# Side-chain replacements in a minibinder against HpxZ

An arginine on a loop of the oxalurate catabolism protein HpxZ marks the site where a 65-residue minibinder rests its two helices and C-terminal tail. All structures and binding effects described here are computed, not measured.

Target sequence: MNTEEINRPDVLDAVTAAFNRYEQALTGNDIAVLDALFWHDARTVRLGAGENLYGIDEIRAFRAARPSAGLDRTLQNTVITTFGDAFAVCSTEFTRAGTEKIGRQQQTWVKFPSGWRIVAAQVSLMS

Starting binder: QRNASGLSYDERVRRARRRFDRLEREIKREARRQLRARGLAGTPQGPEALAAIELSLSAETFVVL

Structure prediction before any mutation:
């Protein structure tokens, strides 16, 4: 991978917009947008603080079942890195009301003909 | 519809809902235990304190993505 292909401004802007759309949908509990931004495939992986979800069907079922309360959060130290025109990693820390523990989230994004999609995601809390 | 694990979508939703219901019951039970340990059960300050404890337990249990 040539260095010129890392963080090309047009690619970085597109991934940043997708990342921000996801954040808005998460805090607004927009289930349709959240689902649309995840890769609809059996190989998509979501590792949560309390559960491991393998494939879009498990992710959809989890999202349909989870409580809608307590979704507000504030992001800190967001790092977005793009590699070529179809691959990106988005990393962030976050805080929420009710706890001082720092949350950490990392997402792998891939561009398909239909747009950018999350193919893998992980979240955890620092103890 | 079914996936590689043999569970239908509806079965997966029901399993996930049962897990969330159990976690919510555990949060409420622990919050009442903490409220009693603080001597606030049955006091005028109790309801607000209970809500704050529940929020804290919920925030640490339900980490969204």
């Amino acid at each position: 991978m040539n260095t010129e292909e890392i963080n090309r401004p047009d690619v970085l802007d597109a991934v940043t917009a997708a990342f921000n759309r996801y954040e808005q949908a998460l805090t607004g509990n927009d289930i349709a947008v959240l689902d649309a931004l995840f890769w609809h495939d059996a190989r998509t992986v979501r590792l949560g603080a309390g559960e491991n979800l393998y494939g879009i069907d498990e992710i959809r079922a989890f999202r349909a079942a989870r409580p809608s309360a307590g979704l507000d959060r504030t992001l800190q130290n967001t790092v977005i890195t793009t590699f070529g025109d179809a691959f990106a990693v988005c990393s962030t820390e976050f805080t929420r009301a009710g706890t001082e523990k720092i949350g950490r989230q990392q997402q792998t994004w891939v561009k398909f003909p239909s747009g950018w999609r999350i193919v893998a995601a992980q979240v955890s809390l620092m103890s | 519809q079914r996936n590689a694990s043999g569970l239908s979508y509806d079965e997966r939703v029901r399993r996930a809902r049962r897990r969330f219901d159990r976690l919510e019951r555990e949060i409420k039970r622990e919050a009442r235990r903490q409220l009693r340990a603080r001597g606030l059960a049955g006091t005028p300050q109790g309801p607000e304190a209970l809500a704050a404890i529940e929020l804290s337990l919920s925030a640490e249990t339900f980490v969204v993505l």

Each step makes its replacements in the current lead, the best binder so far, and only improvements are carried forward.

Step 1. Would S56→Q likely compromise the binder's hold? Result: unlikely; the predicted hold tightens greatly, and this becomes the current lead. In helix 2, serine hydrogen-bonds to the backbone of target G98, which glutamine only grazes. Binder E60 gains packing against target T99 and L125, while binder A59 leaves target G98. The helix may settle better, but these contacts hardly explain so large a gain.

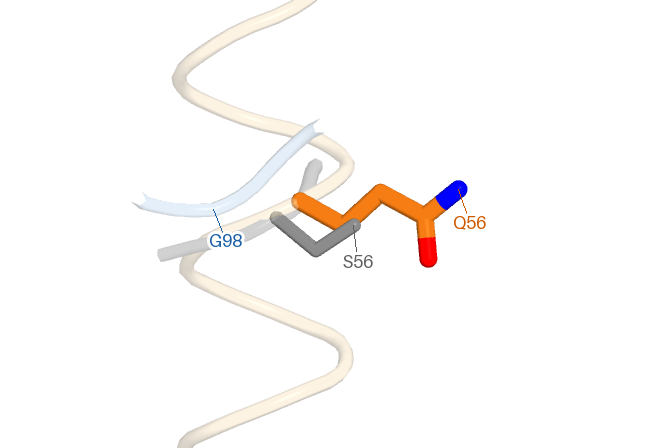
S56→Q, with the old side chain gray, the new one orange and target G98 blue. These views use one predicted model apiece and draw its polar contacts as dashes; the text goes by what most predictions agree on, which may be fewer bonds.

Step 2. Does Y9→M rate as positive, negative or null for affinity? Result: most likely null, so tyrosine stays. On helix 1, tyrosine lies against target R60 and A61, and methionine against target D57 and A61, apparently an even trade.

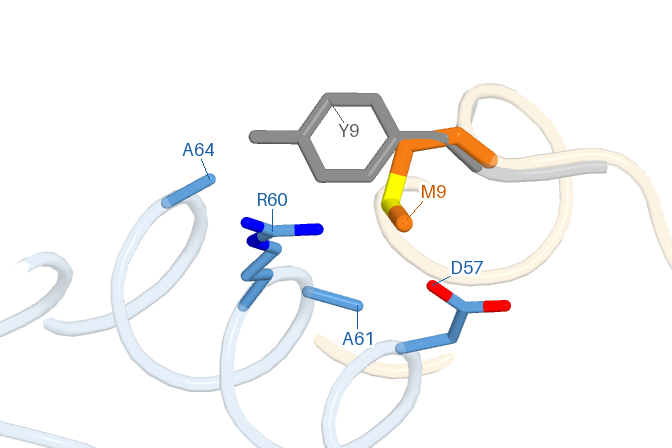
Y9→M beside target D57, R60, A61 and A64.

Step 3. Is binding gained or reduced with L55→H? Result: reduced, by prediction. The helix 2 leucine rests on target G98; histidine also reaches target A97, and binder Q56 settles against the glycine. Despite the added contact, a polar ring may suit this small-residue loop less than leucine does.

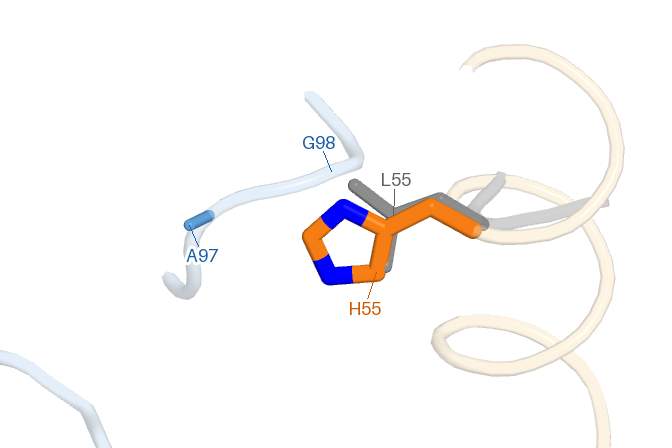
L55→H beside target A97 and G98.

Step 4. Is R2→H a gain-of-affinity replacement? Result: no, computed affinity is about unchanged. In the binder's N-terminal loop, arginine packs and hydrogen-bonds with target Y54, whereas histidine finds no lasting partner. That interaction seems to contribute little.

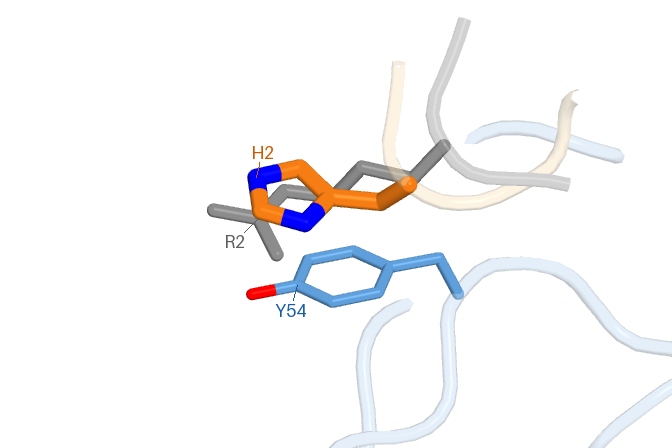
R2→H near target Y54.

Step 5. Would N3→L likely loosen the binder's hold? Result: unlikely; the modelled hold stays much the same. This loop asparagine only brushes target Y54, G55 and E58, and leucine makes no stable contact, so there is probably little to lose.

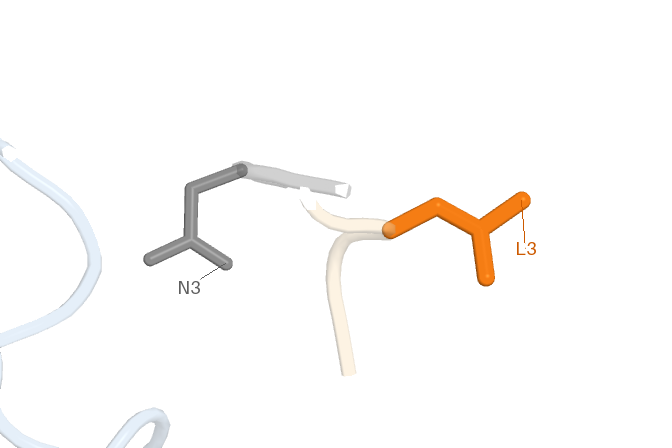
N3→L, with the old binder laid onto the new pose and no target residue close enough to draw.

Step 6. Is F62→I/L65→D positive, negative or null for affinity? Result: predicted positive, and both tail replacements enter the current lead. Binder F62 skims target R96, while isoleucine leans on target P67. Binder L65 packs among target R46, Q105 and A121 to V123; aspartate instead forms salt bridges with target R73 and R96 and touches F94. It keeps the backbone hydrogen bond with target Y22 and adds others with R46 and Q105. An acid plausibly suits this arginine-rich pocket, though neither replacement is tested alone.

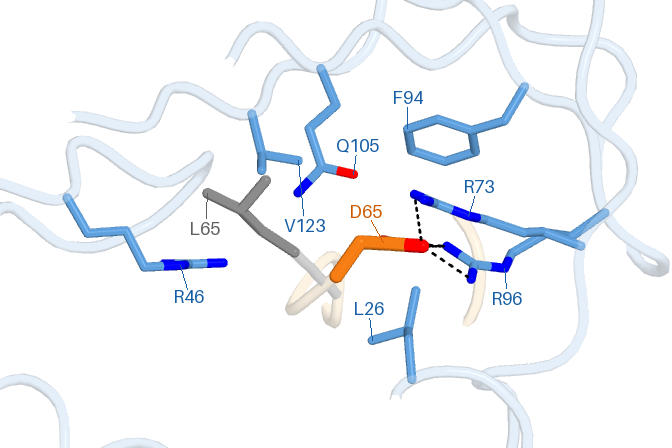
L65→D among target R46, R73, F94, R96 and Q105.

Step 7. Is binding gained or reduced with N3→Y/D65→N? Result: greatly reduced, in the prediction. Tyrosine at binder position 3 remains as peripheral as its predecessor. In the tail, neutral asparagine turns the salt bridges with target R73 and R96 into hydrogen bonds, making lost charge the likelier cause.

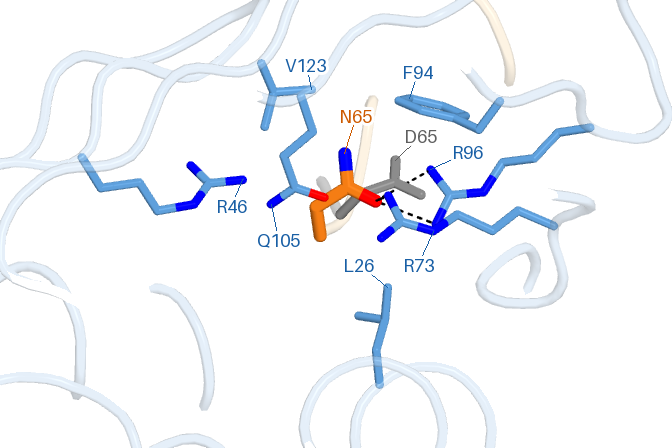
D65→N among target R46, R73, R96 and Q105.

Step 8. Does R2→P/V64→D bring a gain of affinity? Result: no, predicted affinity falls sharply. Proline preserves the packing on target Y54. Binder V64 lies against target F62 and R66; aspartate leaves that phenylalanine for target L71 and forms a salt bridge with R66. Meanwhile, binder D65 swaps its bridge from target R73 to R46. Adjacent acids may disturb the tail's fit in partly nonpolar surroundings.

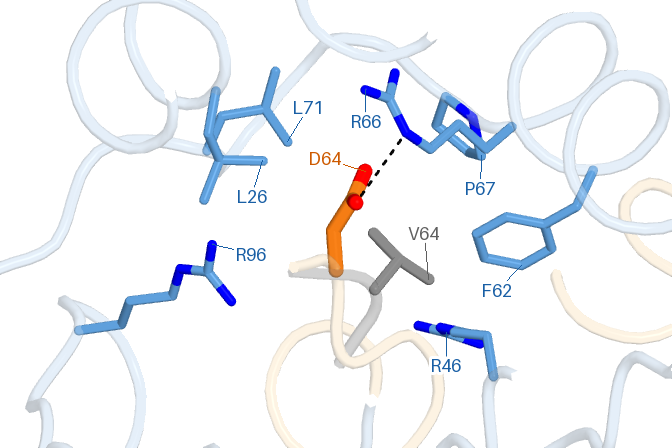
V64→D among target F62, R66, L71 and R96.

Step 9. Would R17→K/D65→N likely compromise the hold? Result: yes, severely, by prediction. On helix 1, lysine still touches target A65 but lacks arginine's hydrogen bond to the target A64 backbone. Binder N65 retains only the backbone bond with target Y22, losing the salt bridges. Either loss could contribute.

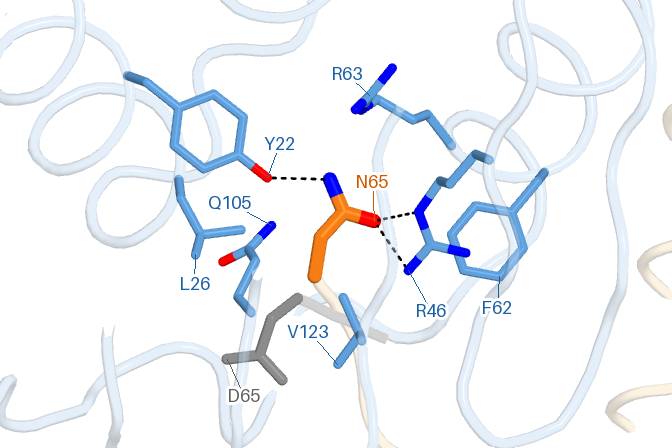
D65→N near target Y22, L26, R46 and Q105.

Step 10. How does R17→D/F20→L rate for affinity? Result: strongly negative, most likely. Aspartate gives up the hydrogen bond to the target A64 backbone. Binder F20, also on helix 1, spans target F62, A65, R66 and P67, whereas leucine reaches only R66 and P67. The smaller side chain probably leaves this patch underfilled, though its share of the loss is unknown.

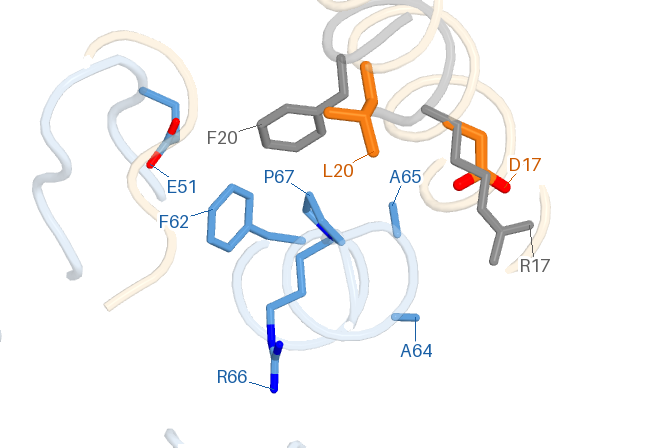
R17→D/F20→L facing target F62, A64, A65, R66 and P67.

Step 11. Is binding gained or reduced with A4→K/E60→L? Result: predicted binding is greatly reduced. The binder cannot be placed reliably, so its new contacts are unknown. Beforehand, loop residue A4 of the binder has no regular partner, while its helix 2 residue E60 hydrogen-bonds to target T99 and pairs with the charge of K101. Leucine can do neither, which may explain the drop.

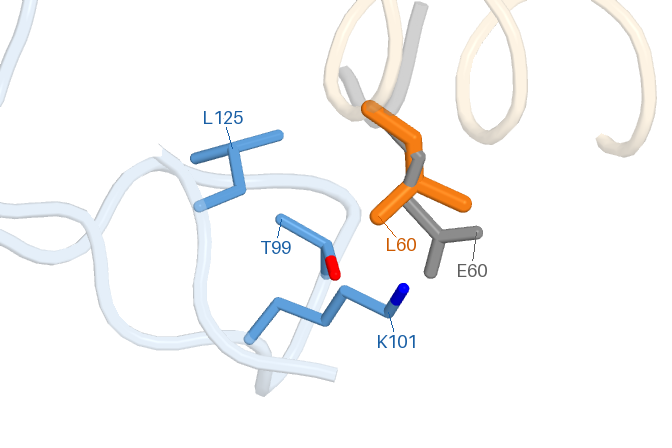
E60→L with target T99, K101 and L125.

Step 12. Is Q56→T/V64→I a gain-of-affinity pair? Result: no, modelled affinity drops steeply. Threonine replaces glutamine's packing with a hydrogen bond to the target G98 backbone, like the starting serine. Isoleucine trades target F62 for L71, and its backbone bond moves from target R66 to R96. Extra bulk may displace the tail, and threonine tends to destabilize helices; the effects cannot be separated here.

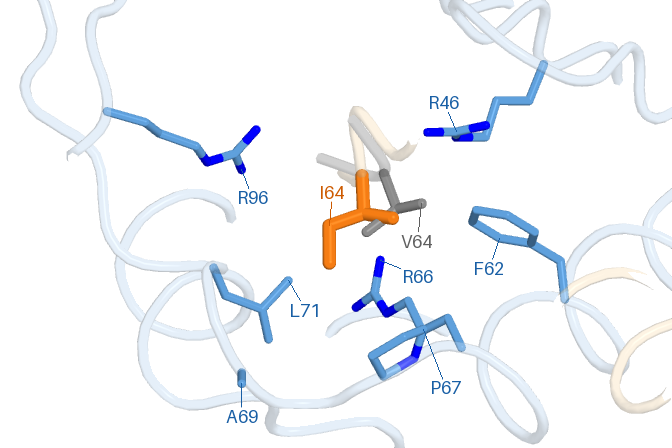
V64→I among target F62, R66, L71 and R96.

Step 13. Would V63→P likely weaken the hold? Result: yes, it is expected to weaken. Valine sits against target A49 and L125, while proline shifts to target G50, E51 and F62. Binder E60, V64 and D65 lose packing with target L125, F62 and R73, respectively. Despite new contacts elsewhere, the rigid ring probably bends the tail into a poorer fit.

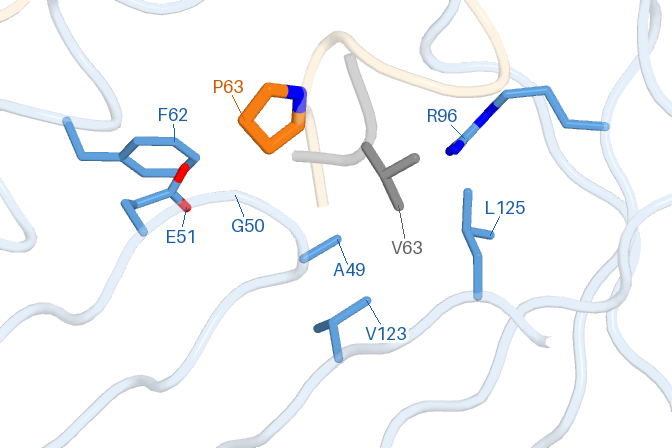
V63→P near target A49, G50, E51, F62 and L125.

Step 14. Is Q1→S/D65→N positive, negative or null for affinity? Result: predicted to be strongly negative. The binder's first residue loses only glancing contact with target A42 and Y54. Binder N65 hydrogen-bonds to target R73 but forms no salt bridges, again pointing to charge.

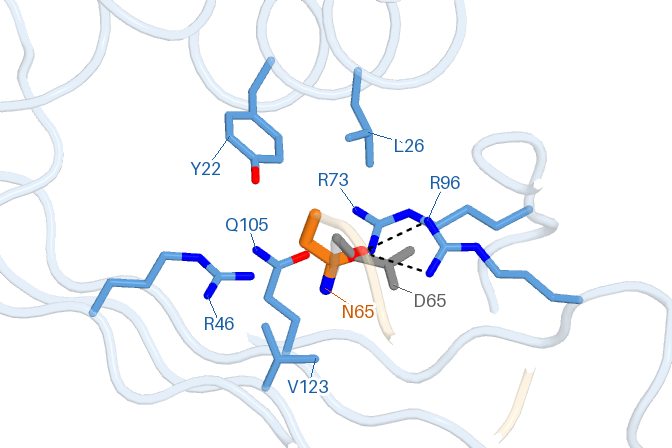
D65→N among target Y22, R46, R73 and R96.

Step 15. Is binding gained or reduced with R2→K/D65→N? Result: much reduced, as computed. Lysine lets go of target Y54, a loss tolerated in step 4. Binder N65 packs against target L26, F94, Q105 and V123 and hydrogen-bonds to R73 and R96, yet even this snug fit apparently cannot replace the salt bridges.

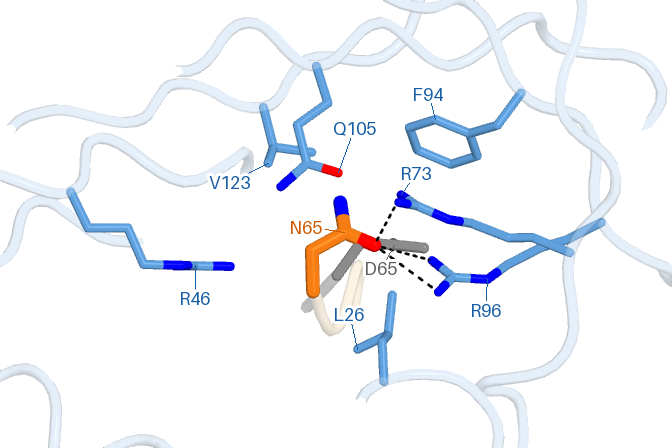
D65→N among target L26, R73, F94, R96 and V123.

Step 16. Does E60→Q/D65→N bring a gain of affinity? Result: no, expected affinity is far lower. Binder Q60 merely skims target T99 and L125, without glutamate's hydrogen bond or its bridge to target K101. Binder N65 offers target R73 and R96 only hydrogen bonds. These amides resemble the acids in shape, suggesting that charge is what is missed.

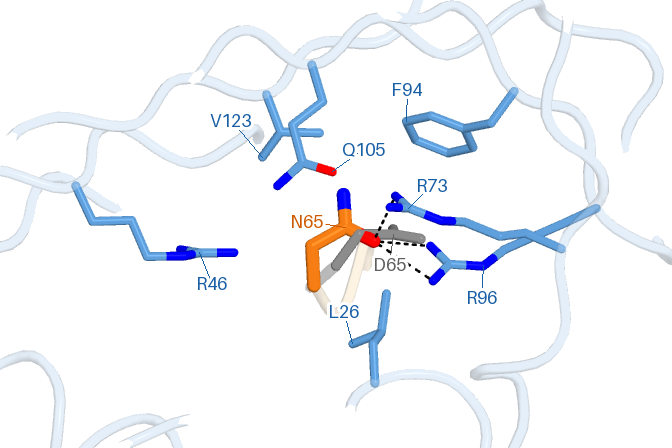
D65→N beside target R46, R73 and R96.

Step 17. Would F20→I/L55→D likely compromise the hold? Result: yes, the predicted hold is far weaker. Isoleucine keeps target A65, R66 and P67 but misses F62, as leucine does in step 10. Aspartate abandons target G98, and so does binder A59. Poorer packing by both helices may be responsible.

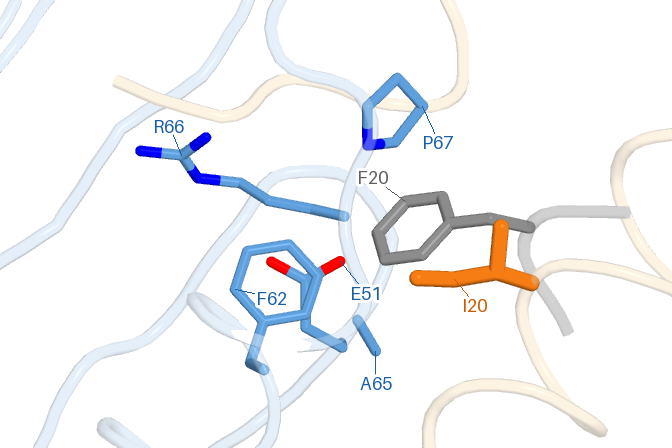
F20→I facing target F62, A65, R66 and P67.

Step 18. How does A4→M/A16→L rate for affinity? Result: positive, by prediction, and both join the current lead. Methionine just grazes target E58, where alanine has no lasting contact. On helix 1, binder A16 scarcely reaches target A61 and A65, while leucine packs against both and target F62. Filling this nonpolar gap is the likelier benefit, though it is not tested alone.

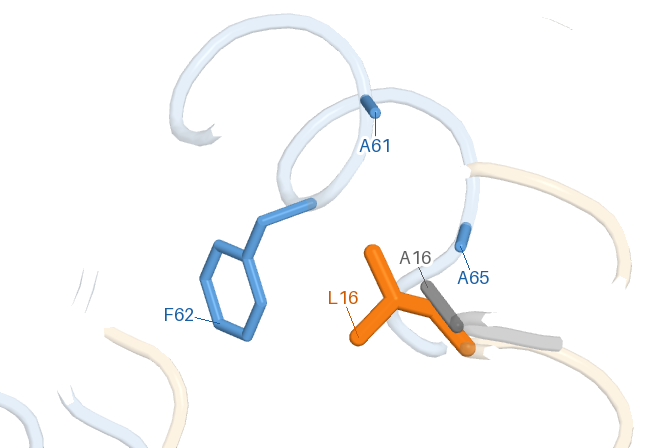
A16→L facing target A61, F62 and A65.

Step 19. Is binding gained or reduced with L55→V/Q56→L? Result: reduced, in the model. Binder L55 rests on target A97 and G98, and binder Q56 on the latter; their replacements only brush the same residues. Helix 2 probably sits less closely against this loop.

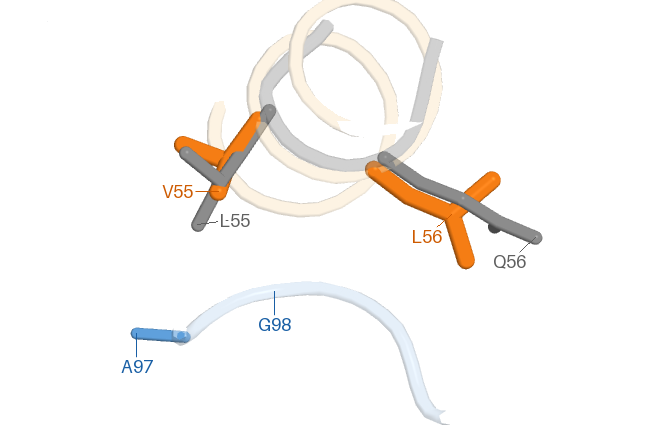
L55→V/Q56→L beside target A97 and G98.

The best design overall is that of step 18. It carries A4→M/A16→L/S56→Q/F62→I/L65→D, has a confidently modelled interface and is predicted to bind far better than the start.

Final binder: QRNMSGLSYDERVRRLRRRFDRLEREIKREARRQLRARGLAGTPQGPEALAAIELQLSAETIVVD

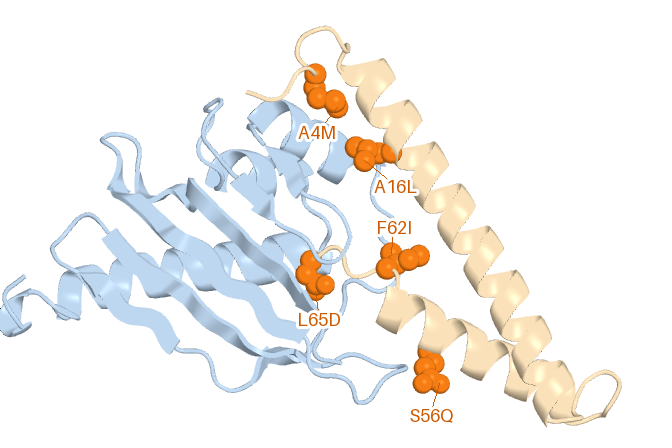
The final complex, with the target pale blue, the binder pale orange and side chains that differ from the start as orange spheres.

For this target, the predictions favor acids facing its basic residues: aspartate at binder position 65 for target R73 and R96, and glutamate at binder position 60 for target T99 and K101. On helix 1, they favor large nonpolar side chains, L16 and F20, over the patch around target F62 and A65. Binder R12, R17 and R19 border that patch, meeting target E58, the A64 backbone and E51, respectively. On helix 2, binder L55 and Q56 are the best tested match for the loop around target G98, and glutamine is the only gain traced to a single replacement. In the binder's tail, the preferred residues are nonpolar: I62, V63 and V64. Its N-terminal loop seems to matter little.

The predictions argue against histidine at binder position 55 and proline at 63. With less certainty, because the evidence comes from paired replacements, they also disfavor shrinking the side chain at 20, adding charge or bulk at 64, and removing the acid at 60. The most consistent warning is against neutralizing position 65: every design with asparagine there is predicted to bind far worse.